User: The target is an aminodeoxyfutalosine deaminase/imidazolonepropionase-like composite domain-containing protein.

Target sequence: MRTIHAGTLLRTTPDAEPRPGQGVLVSGDRVEAVGPLDELTGAYPQVRVRHWAGTLGPALVHDGPLPAAPTPRERVHALFRLGVAAVPAARLTDPDLRAAALRSHVAVPATPAPRVLTVGVRADLAVFAPDGTCLATVVAGRLLHRTT

Starting nanobody, numbered sequentially: QVQLVETGGGLVQPGGSLRLSCTASGFTISDLGMRWVRQAPGKGLEWLSGIRSKSGTTTYADSVKGRFTISRDNAKNTLYLQMNSLQPDDTAVYFCAADPGDSPGVLKSLWGIRYWGQGTQVTVSS

Modelled complex:
Amino acid sequence: MRTIHAGTLLRTTPDAEPRPGQGVLVSGDRVEAVGPLDELTGAYPQVRVRHWAGTLGPALVHDGPLPAAPTPRERVHALFRLGVAAVPAARLTDPDLRAAALRSHVAVPATPAPRVLTVGVRADLAVFAPDGTCLATVVAGRLLHRTT
Amino acid sequence: QVQLVETGGGLVQPGGSLRLSCTASGFTISDLGMRWVRQAPGKGLEWLSGIRSKSGTTTYADSVKGRFTISRDNAKNTLYLQMNSLQPDDTAVYFCAADPGDSPGVLKSLWGIRYWGQGTQVTVSS
């Protein structure tokens, strides 16, 4: 299944200057294309476009304190509400949380290096409103968190 | 290697004050956006305050506005949080955090935070 995600702005890295008029084509669990939205919609006219009123970029790698919640599944969802799709292995010392994170496809990298949104990477995306609210989190191509 | 180290936490009575310090190494503190974030027992992460890299412009969560003051000393490469009028609900672990992108539009989120300190405990109790 393919989906084009389009924010008001796009950052391909956390430090990049945000750019308008860009989109990300997701195919299955991977990023298939990144570029001007008009070119993507012209090349893929049958593909659904999801528009977000915020800055789209790679989902976060969280190398900080882990949120608390009554259950491991709720803790993982709390990460998604923060725009997180990866937690370094050193942070996941609680085996129940680690198991829940792995079941939801949270990546467990060895280092906290930030993600770069380029063709061929796993489709881990987040969208942040201007006020900092996480509007959406995509993990391995699946929309696992959105605000209504 | 980037490192953030918080100090200055402790036990304080209601109405009291504390100043937290966060010493940065491996980068120049004025090059990155800096934030204070706390986590109360059993709770999620709460953004408290941020300071922009170049301009030094400060922002605050409504819950701490007027009571907490973020500042920095670039010569000492140190970030501060002055906390006044502390109440039991301010009990938490306080974290210093750094955002290389320095994005003001995401101050109430984890967006762009790449580096976290280990945290310092603040306990407000009679």

Model: All structures and binding outcomes discussed here are computed, not measured.

User: What does S103->E do in the binder's CDR3 loop?

Model: Predicted affinity is about the same. S103 hydrogen-bonds to R11, on a target strand, and glutamate turns that into a salt bridge. The cost of stripping water from the charges may cancel the added attraction. The starting design remains the current lead.

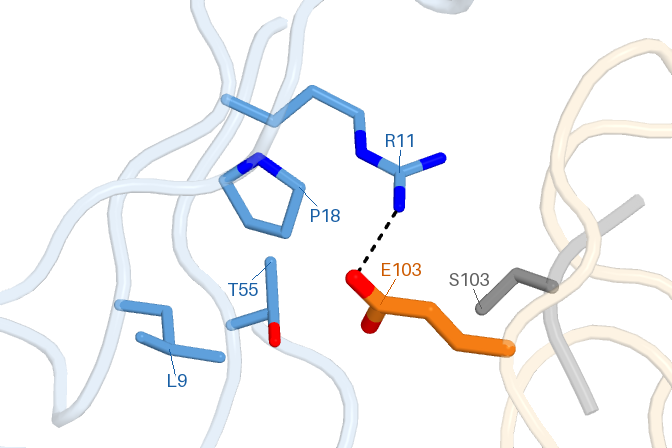
S103->E near target L9, R11, P18 and T55, with the old side chain gray, the new one orange and target residues blue. Dashes in these pictures mark polar contacts in a single prediction; the text follows the consensus of the predictions, so the two can differ.

User: What about K108->E + G112->T, both in CDR3?

Model: The pair is computed to be strongly unfavorable and is dropped. Beforehand, K108 grazes target D131 and G132, while G112 grazes target P14 and L60. The variant has no reliable binding pose. Glutamate might repel D131, or threonine might crowd the target, but their effects can't be separated.

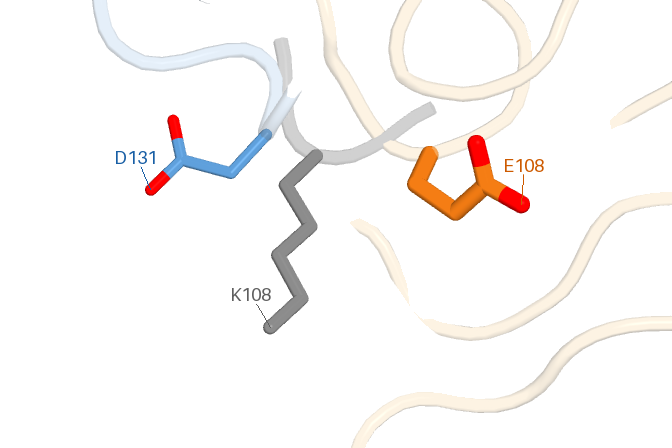
K108->E beside target D131, with the variant overlaid on the earlier pose.

User: And P100->A, earlier in that loop?

Model: It is level with the current lead by the score, so proline stays. P100 has no consistent contact with the target, and alanine only brushes target loop residues P14 and D15. The rigid ring seems dispensable here, though removing it brings no benefit.

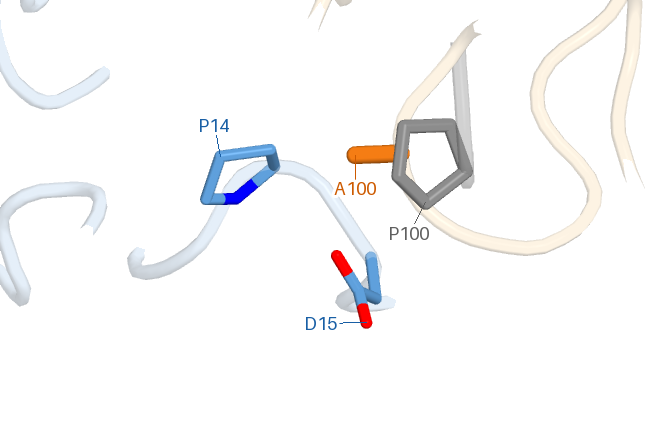
P100->A with target P14 and D15.

User: How does G105->Q + S109->W fare in CDR3?

Model: Predicted affinity decreases sharply, and neither change is kept. G105 skims the target's P130 to G132 loop, and S109 rests against target F128 and G132. With both enlarged, the binder can't be placed with confidence. Lack of room is a plausible cause, at either position.

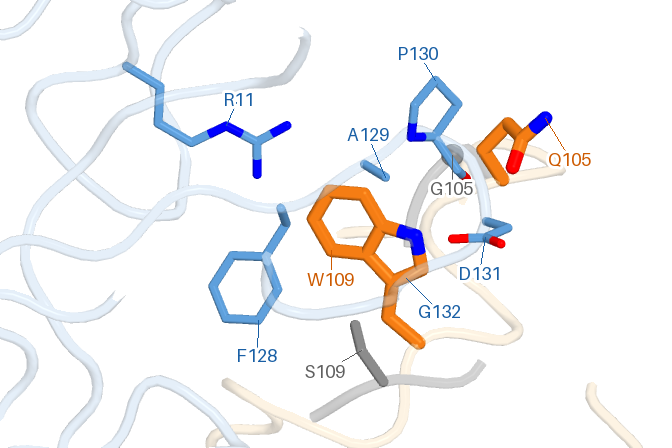
G105->Q + S109->W near target R11 and the stretch from F128 to G132.

User: What happens with V106->D, also in CDR3?

Model: Predicted affinity increases, making this design the current lead. Valine lightly touches target G132, and aspartate just reaches target P130, so the local contacts explain little. Elsewhere, binder W111 gains packing against target G57 and P58. Aspartate may suit a largely exposed position or shift how the loop sits.

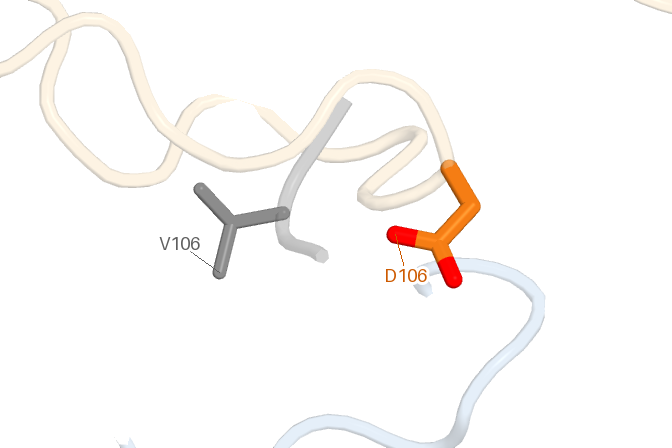
V106->D with the old binder overlaid on the new pose and no target residue near enough to draw.

User: From there, what does L110->I + W111->D do in CDR3?

Model: That design is far inferior by the score and is set aside. In the current lead, L110 meets L82 on a target helix, while W111 lies against target R11, G57, P58, L60 and F128. No dependable pose emerges afterward. Aspartate probably suits this mostly nonpolar patch poorly, though isoleucine's different branching could also matter.

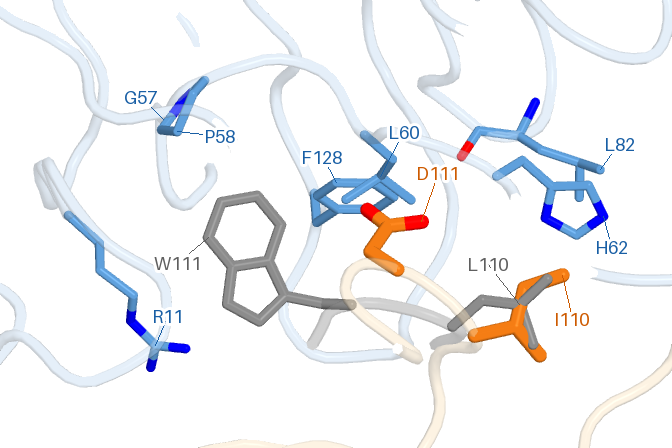
L110->I + W111->D overlaid on the earlier pose, near target residues including R11, L60, L82 and F128.

User: And if the pair is S109->T + W111->D?

Model: It too is computed to be highly unfavorable, leaving the current lead in place. S109 and W111 both lean on target F128, and replacing them leaves the pose uncertain. The shared aspartate again suggests trouble with a charge on a nonpolar surface, but threonine's extra methyl group could contribute.

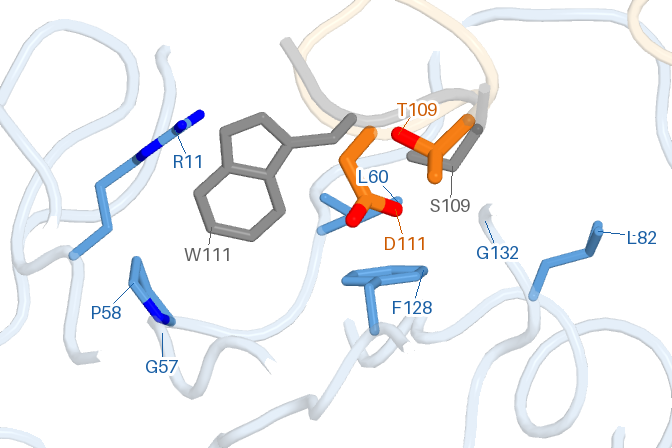
S109->T + W111->D overlaid on the earlier pose, near target residues including R11, L60, F128 and G132.

User: What about L32->H + S109->G, spanning CDR1 and CDR3?

Model: This design is superior by the score and becomes the current lead, retaining D106. Neither residue at binder position 32 makes a lasting target contact. At 109, serine's packing against target F128 and G132 gives way to light contact with target D131 and G132. Binder W111 also loses target G57, P58 and L60. These losses don't explain the gain. Glycine may relax the loop, but neither change is isolated.

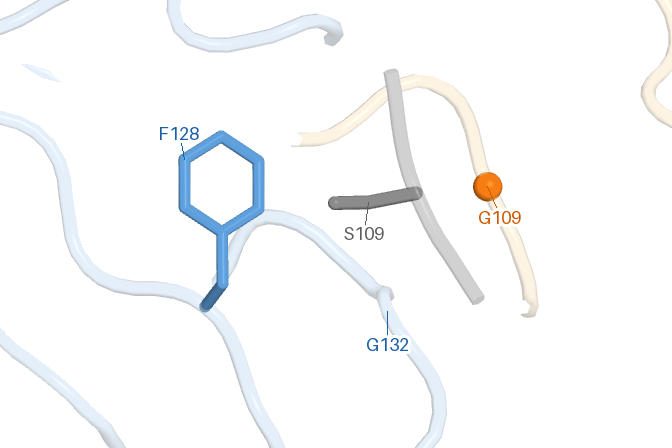
S109->G beside target F128 and G132.

User: How does S103->G + D106->V compare?

Model: Predicted affinity decreases, so S103 and D106 stay. Binder position 103 only grazes target R11 before and after, and neither residue at 106 holds a steady contact. The contacts offer no explanation, although the result agrees with the earlier preference for aspartate at 106.

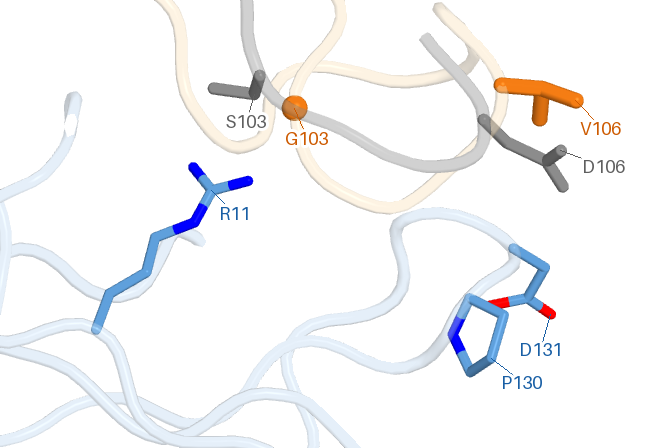
S103->G + D106->V with target R11, P130 and D131.

User: What does K108->R do?

Model: Predicted affinity is essentially unchanged, and lysine is retained. K108 now lies against target D131, whereas arginine makes only glancing contact with target D131 and G132. Both put a positive charge near an acidic residue, which may matter more than the exact fit.

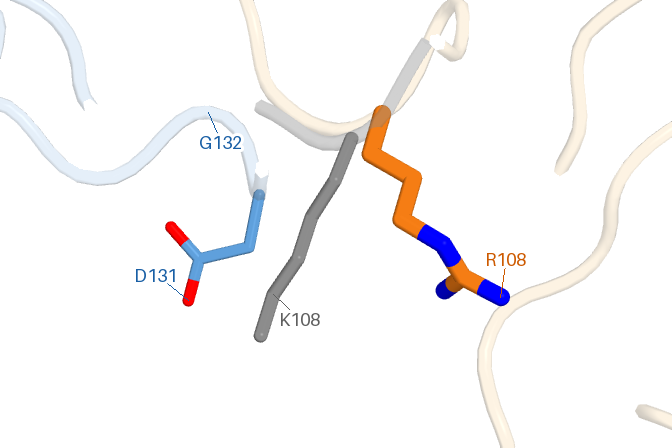
K108->R beside target D131 and G132.

User: And P104->G + D106->V in CDR3?

Model: The combination is computed to be unfavorable and isn't carried forward. P104 sits against target R11 and P18, and glycine loses both. Valine gains contact with target D131, which D106 lacks, while binder W111 loses target T55. Removing proline's packing and stiffness may hurt, but so may restoring valine.

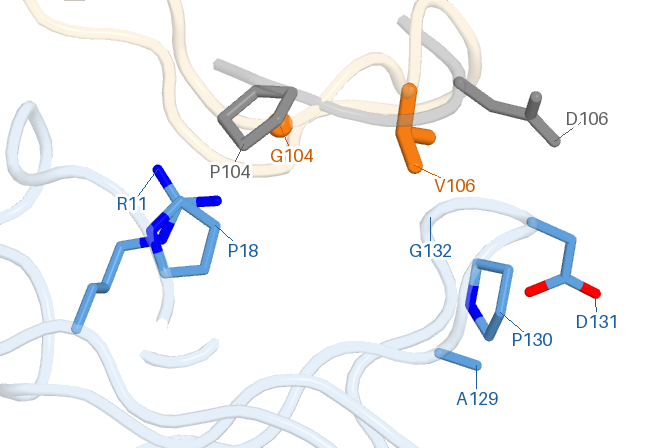
P104->G + D106->V near target R11, P18 and the stretch from A129 to G132.

User: What comes of S103->T + W111->I?

Model: This pair is computed to be favorable, and both changes join the current lead. Where serine merely brushes target R11, threonine hydrogen-bonds to the backbone of target P14. Isoleucine keeps tryptophan's contact with target F128 but gives up R11 and T55. Binder P104 also gains a backbone hydrogen bond to target R11 and packing against target D15. A smaller nonpolar residue at 111 may let the loop settle into these bonds, though the credit belongs to the pair.

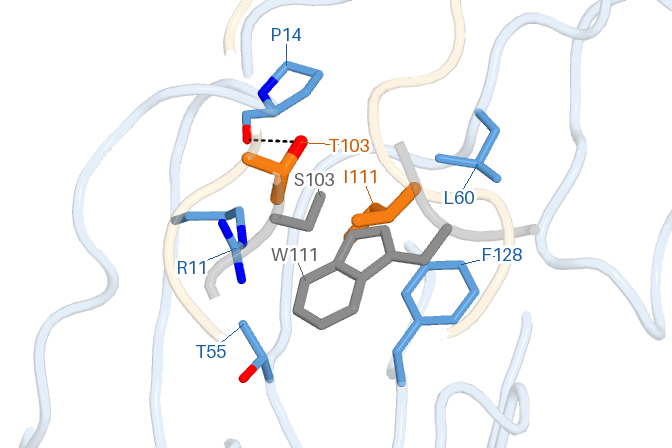
S103->T + W111->I among target R11, P14, T55, L60 and F128.

User: What about G112->I alone?

Model: Predicted affinity decreases steeply, so glycine stays. G112 just reaches target P14, while isoleucine brushes target R11, P14 and L60. Binder I111 picks up target G132, but P104 loses its hydrogen bond to target R11 and its contact with D15, and binder K108 comes off target D131. The added bulk appears to displace neighboring parts of CDR3.

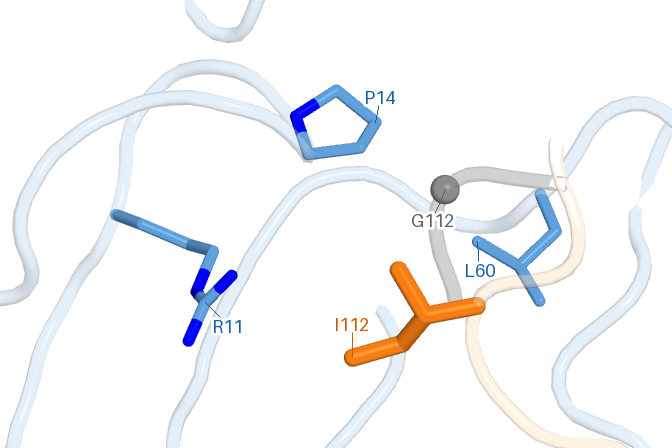
G112->I with target R11, P14 and L60.

User: And G109->T?

Model: By the score it is far inferior to the current lead, which stands. Glycine hardly touches target G132, whereas threonine presses against both F128 and G132, so added contact is no guarantee of improvement. This part of CDR3 may need the space or backbone freedom that a branched side chain takes away.

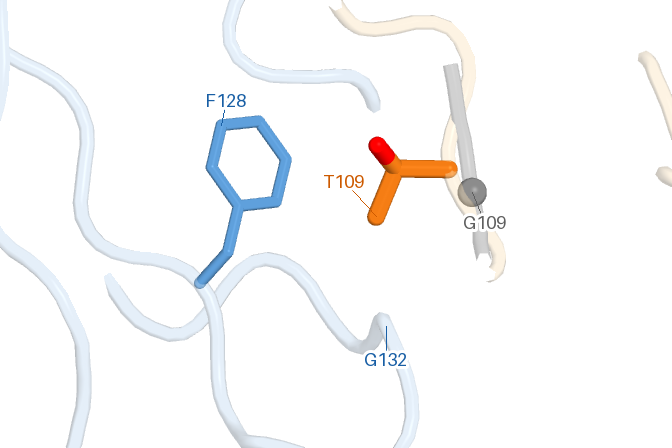
G109->T beside target F128 and G132.

User: How does P104->G + I111->W turn out?

Model: It is computed to be very unfavorable and is discarded. Glycine forfeits proline's backbone hydrogen bond to target R11 and its packing against target D15 and E17. Tryptophan keeps the contact with target F128 and adds R11. A looser loop could explain the drop, but the larger ring at 111 may share responsibility.

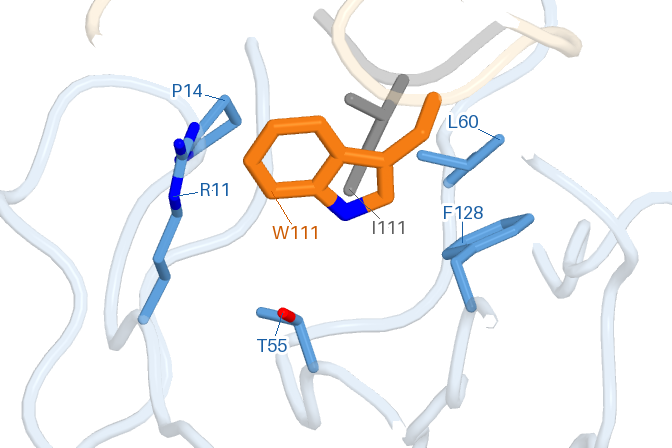
I111->W among target R11, P14, T55, L60 and F128.

User: What does G101->I + G112->R do in CDR3?

Model: There is a large decrease in predicted affinity, so both glycines remain. Binder position 101 goes from skimming target D15 to resting against P14 and D15. At 112, a faint contact with target P14 gives way to a positive charge close to target R11. Binder D106 gains a salt bridge with R11, but P104 loses its hydrogen bond there and its packing against target D15. Repulsion and crowding are both plausible, and the losses at P104 echo those with G112->I.

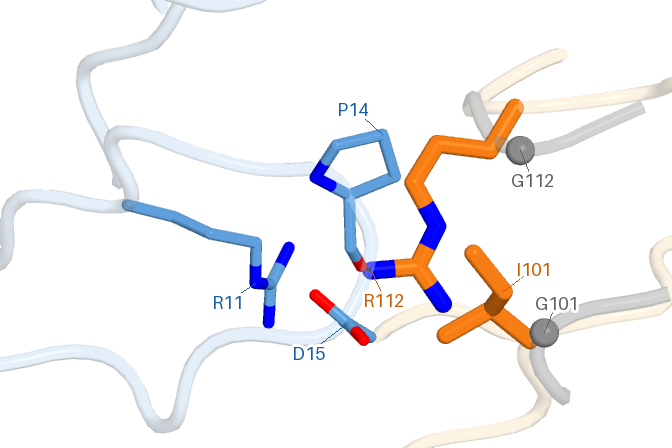
G101->I + G112->R near target R11, P14 and D15.

User: What about T103->N + R114->G, in the same loop?

Model: The design is markedly inferior by the score and isn't adopted. In the current lead, T103 bonds to the backbone of target P14, and R114 lies against target P114. The variant yields no trustworthy pose. Asparagine may have unsuitable geometry for that bond, and glycine removes arginine's long packing surface, so either could be responsible.

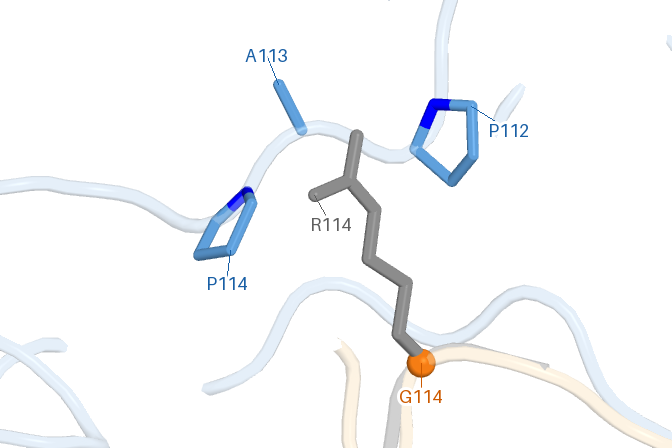
R114->G overlaid on the earlier pose, beside target P112, A113 and P114.

User: And P104->Y + K108->N?

Model: Predicted affinity decreases, and the current lead holds. Tyrosine preserves the backbone hydrogen bond to target R11 and the contact with E17, but trades D15 for P18. Asparagine stays against target D131 and adds a hydrogen bond to the backbone of target P130. The contacts don't clearly explain the decline; losing proline's rigidity or lysine's charge might.

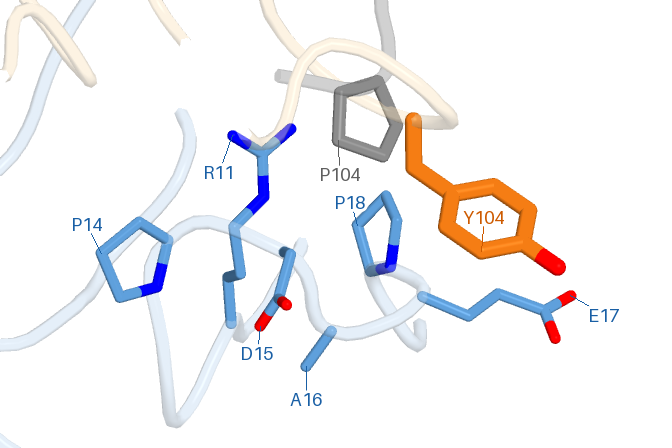
P104->Y with target R11 and the loop from P14 to P18.

User: Which design is best overall?

Model: The one carrying L32->H + S103->T + V106->D + S109->G + W111->I. It is far superior to the start by the score, and its interface is predicted with confidence.

Its sequence is: QVQLVETGGGLVQPGGSLRLSCTASGFTISDHGMRWVRQAPGKGLEWLSGIRSKSGTTTYADSVKGRFTISRDNAKNTLYLQMNSLQPDDTAVYFCAADPGDTPGDLKGLIGIRYWGQGTQVTVSS

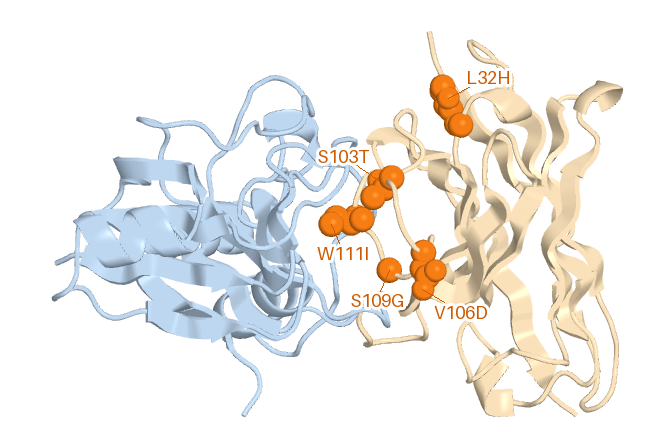
The whole final complex, with the target pale blue, the binder pale orange and side chains that differ from the start as orange spheres.

User: What does this target want from a binder?

Model: The predictions favor a CDR3 that combines polar contacts with compact nonpolar packing. Binder T103 bonds to the backbone of target P14, while rigid P104 bonds through its own backbone to target R11 and meets D15 and E17. Nonpolar L110 and I111 cover target L82 and F128, respectively. Lysine or arginine serves at 108, near target D131, and R114 rests on target P114. Aspartate is preferred to valine at 106 despite little direct contact, while the contribution of binder H32 is unresolved.

The modelled interface also uses framework residues that no design varies. Binder L45 and F95 meet target P65, W116 lies along target H62 to P65, and Q39 and the K43 backbone hydrogen-bond to the backbones of target L66 and A68, respectively.

The predictions favor keeping glycine at binder positions 109 and 112, where single changes to branched side chains are very costly. They also argue against acidic residues at 108 or 111 and against replacing P104 or R114, though that evidence comes only from paired changes.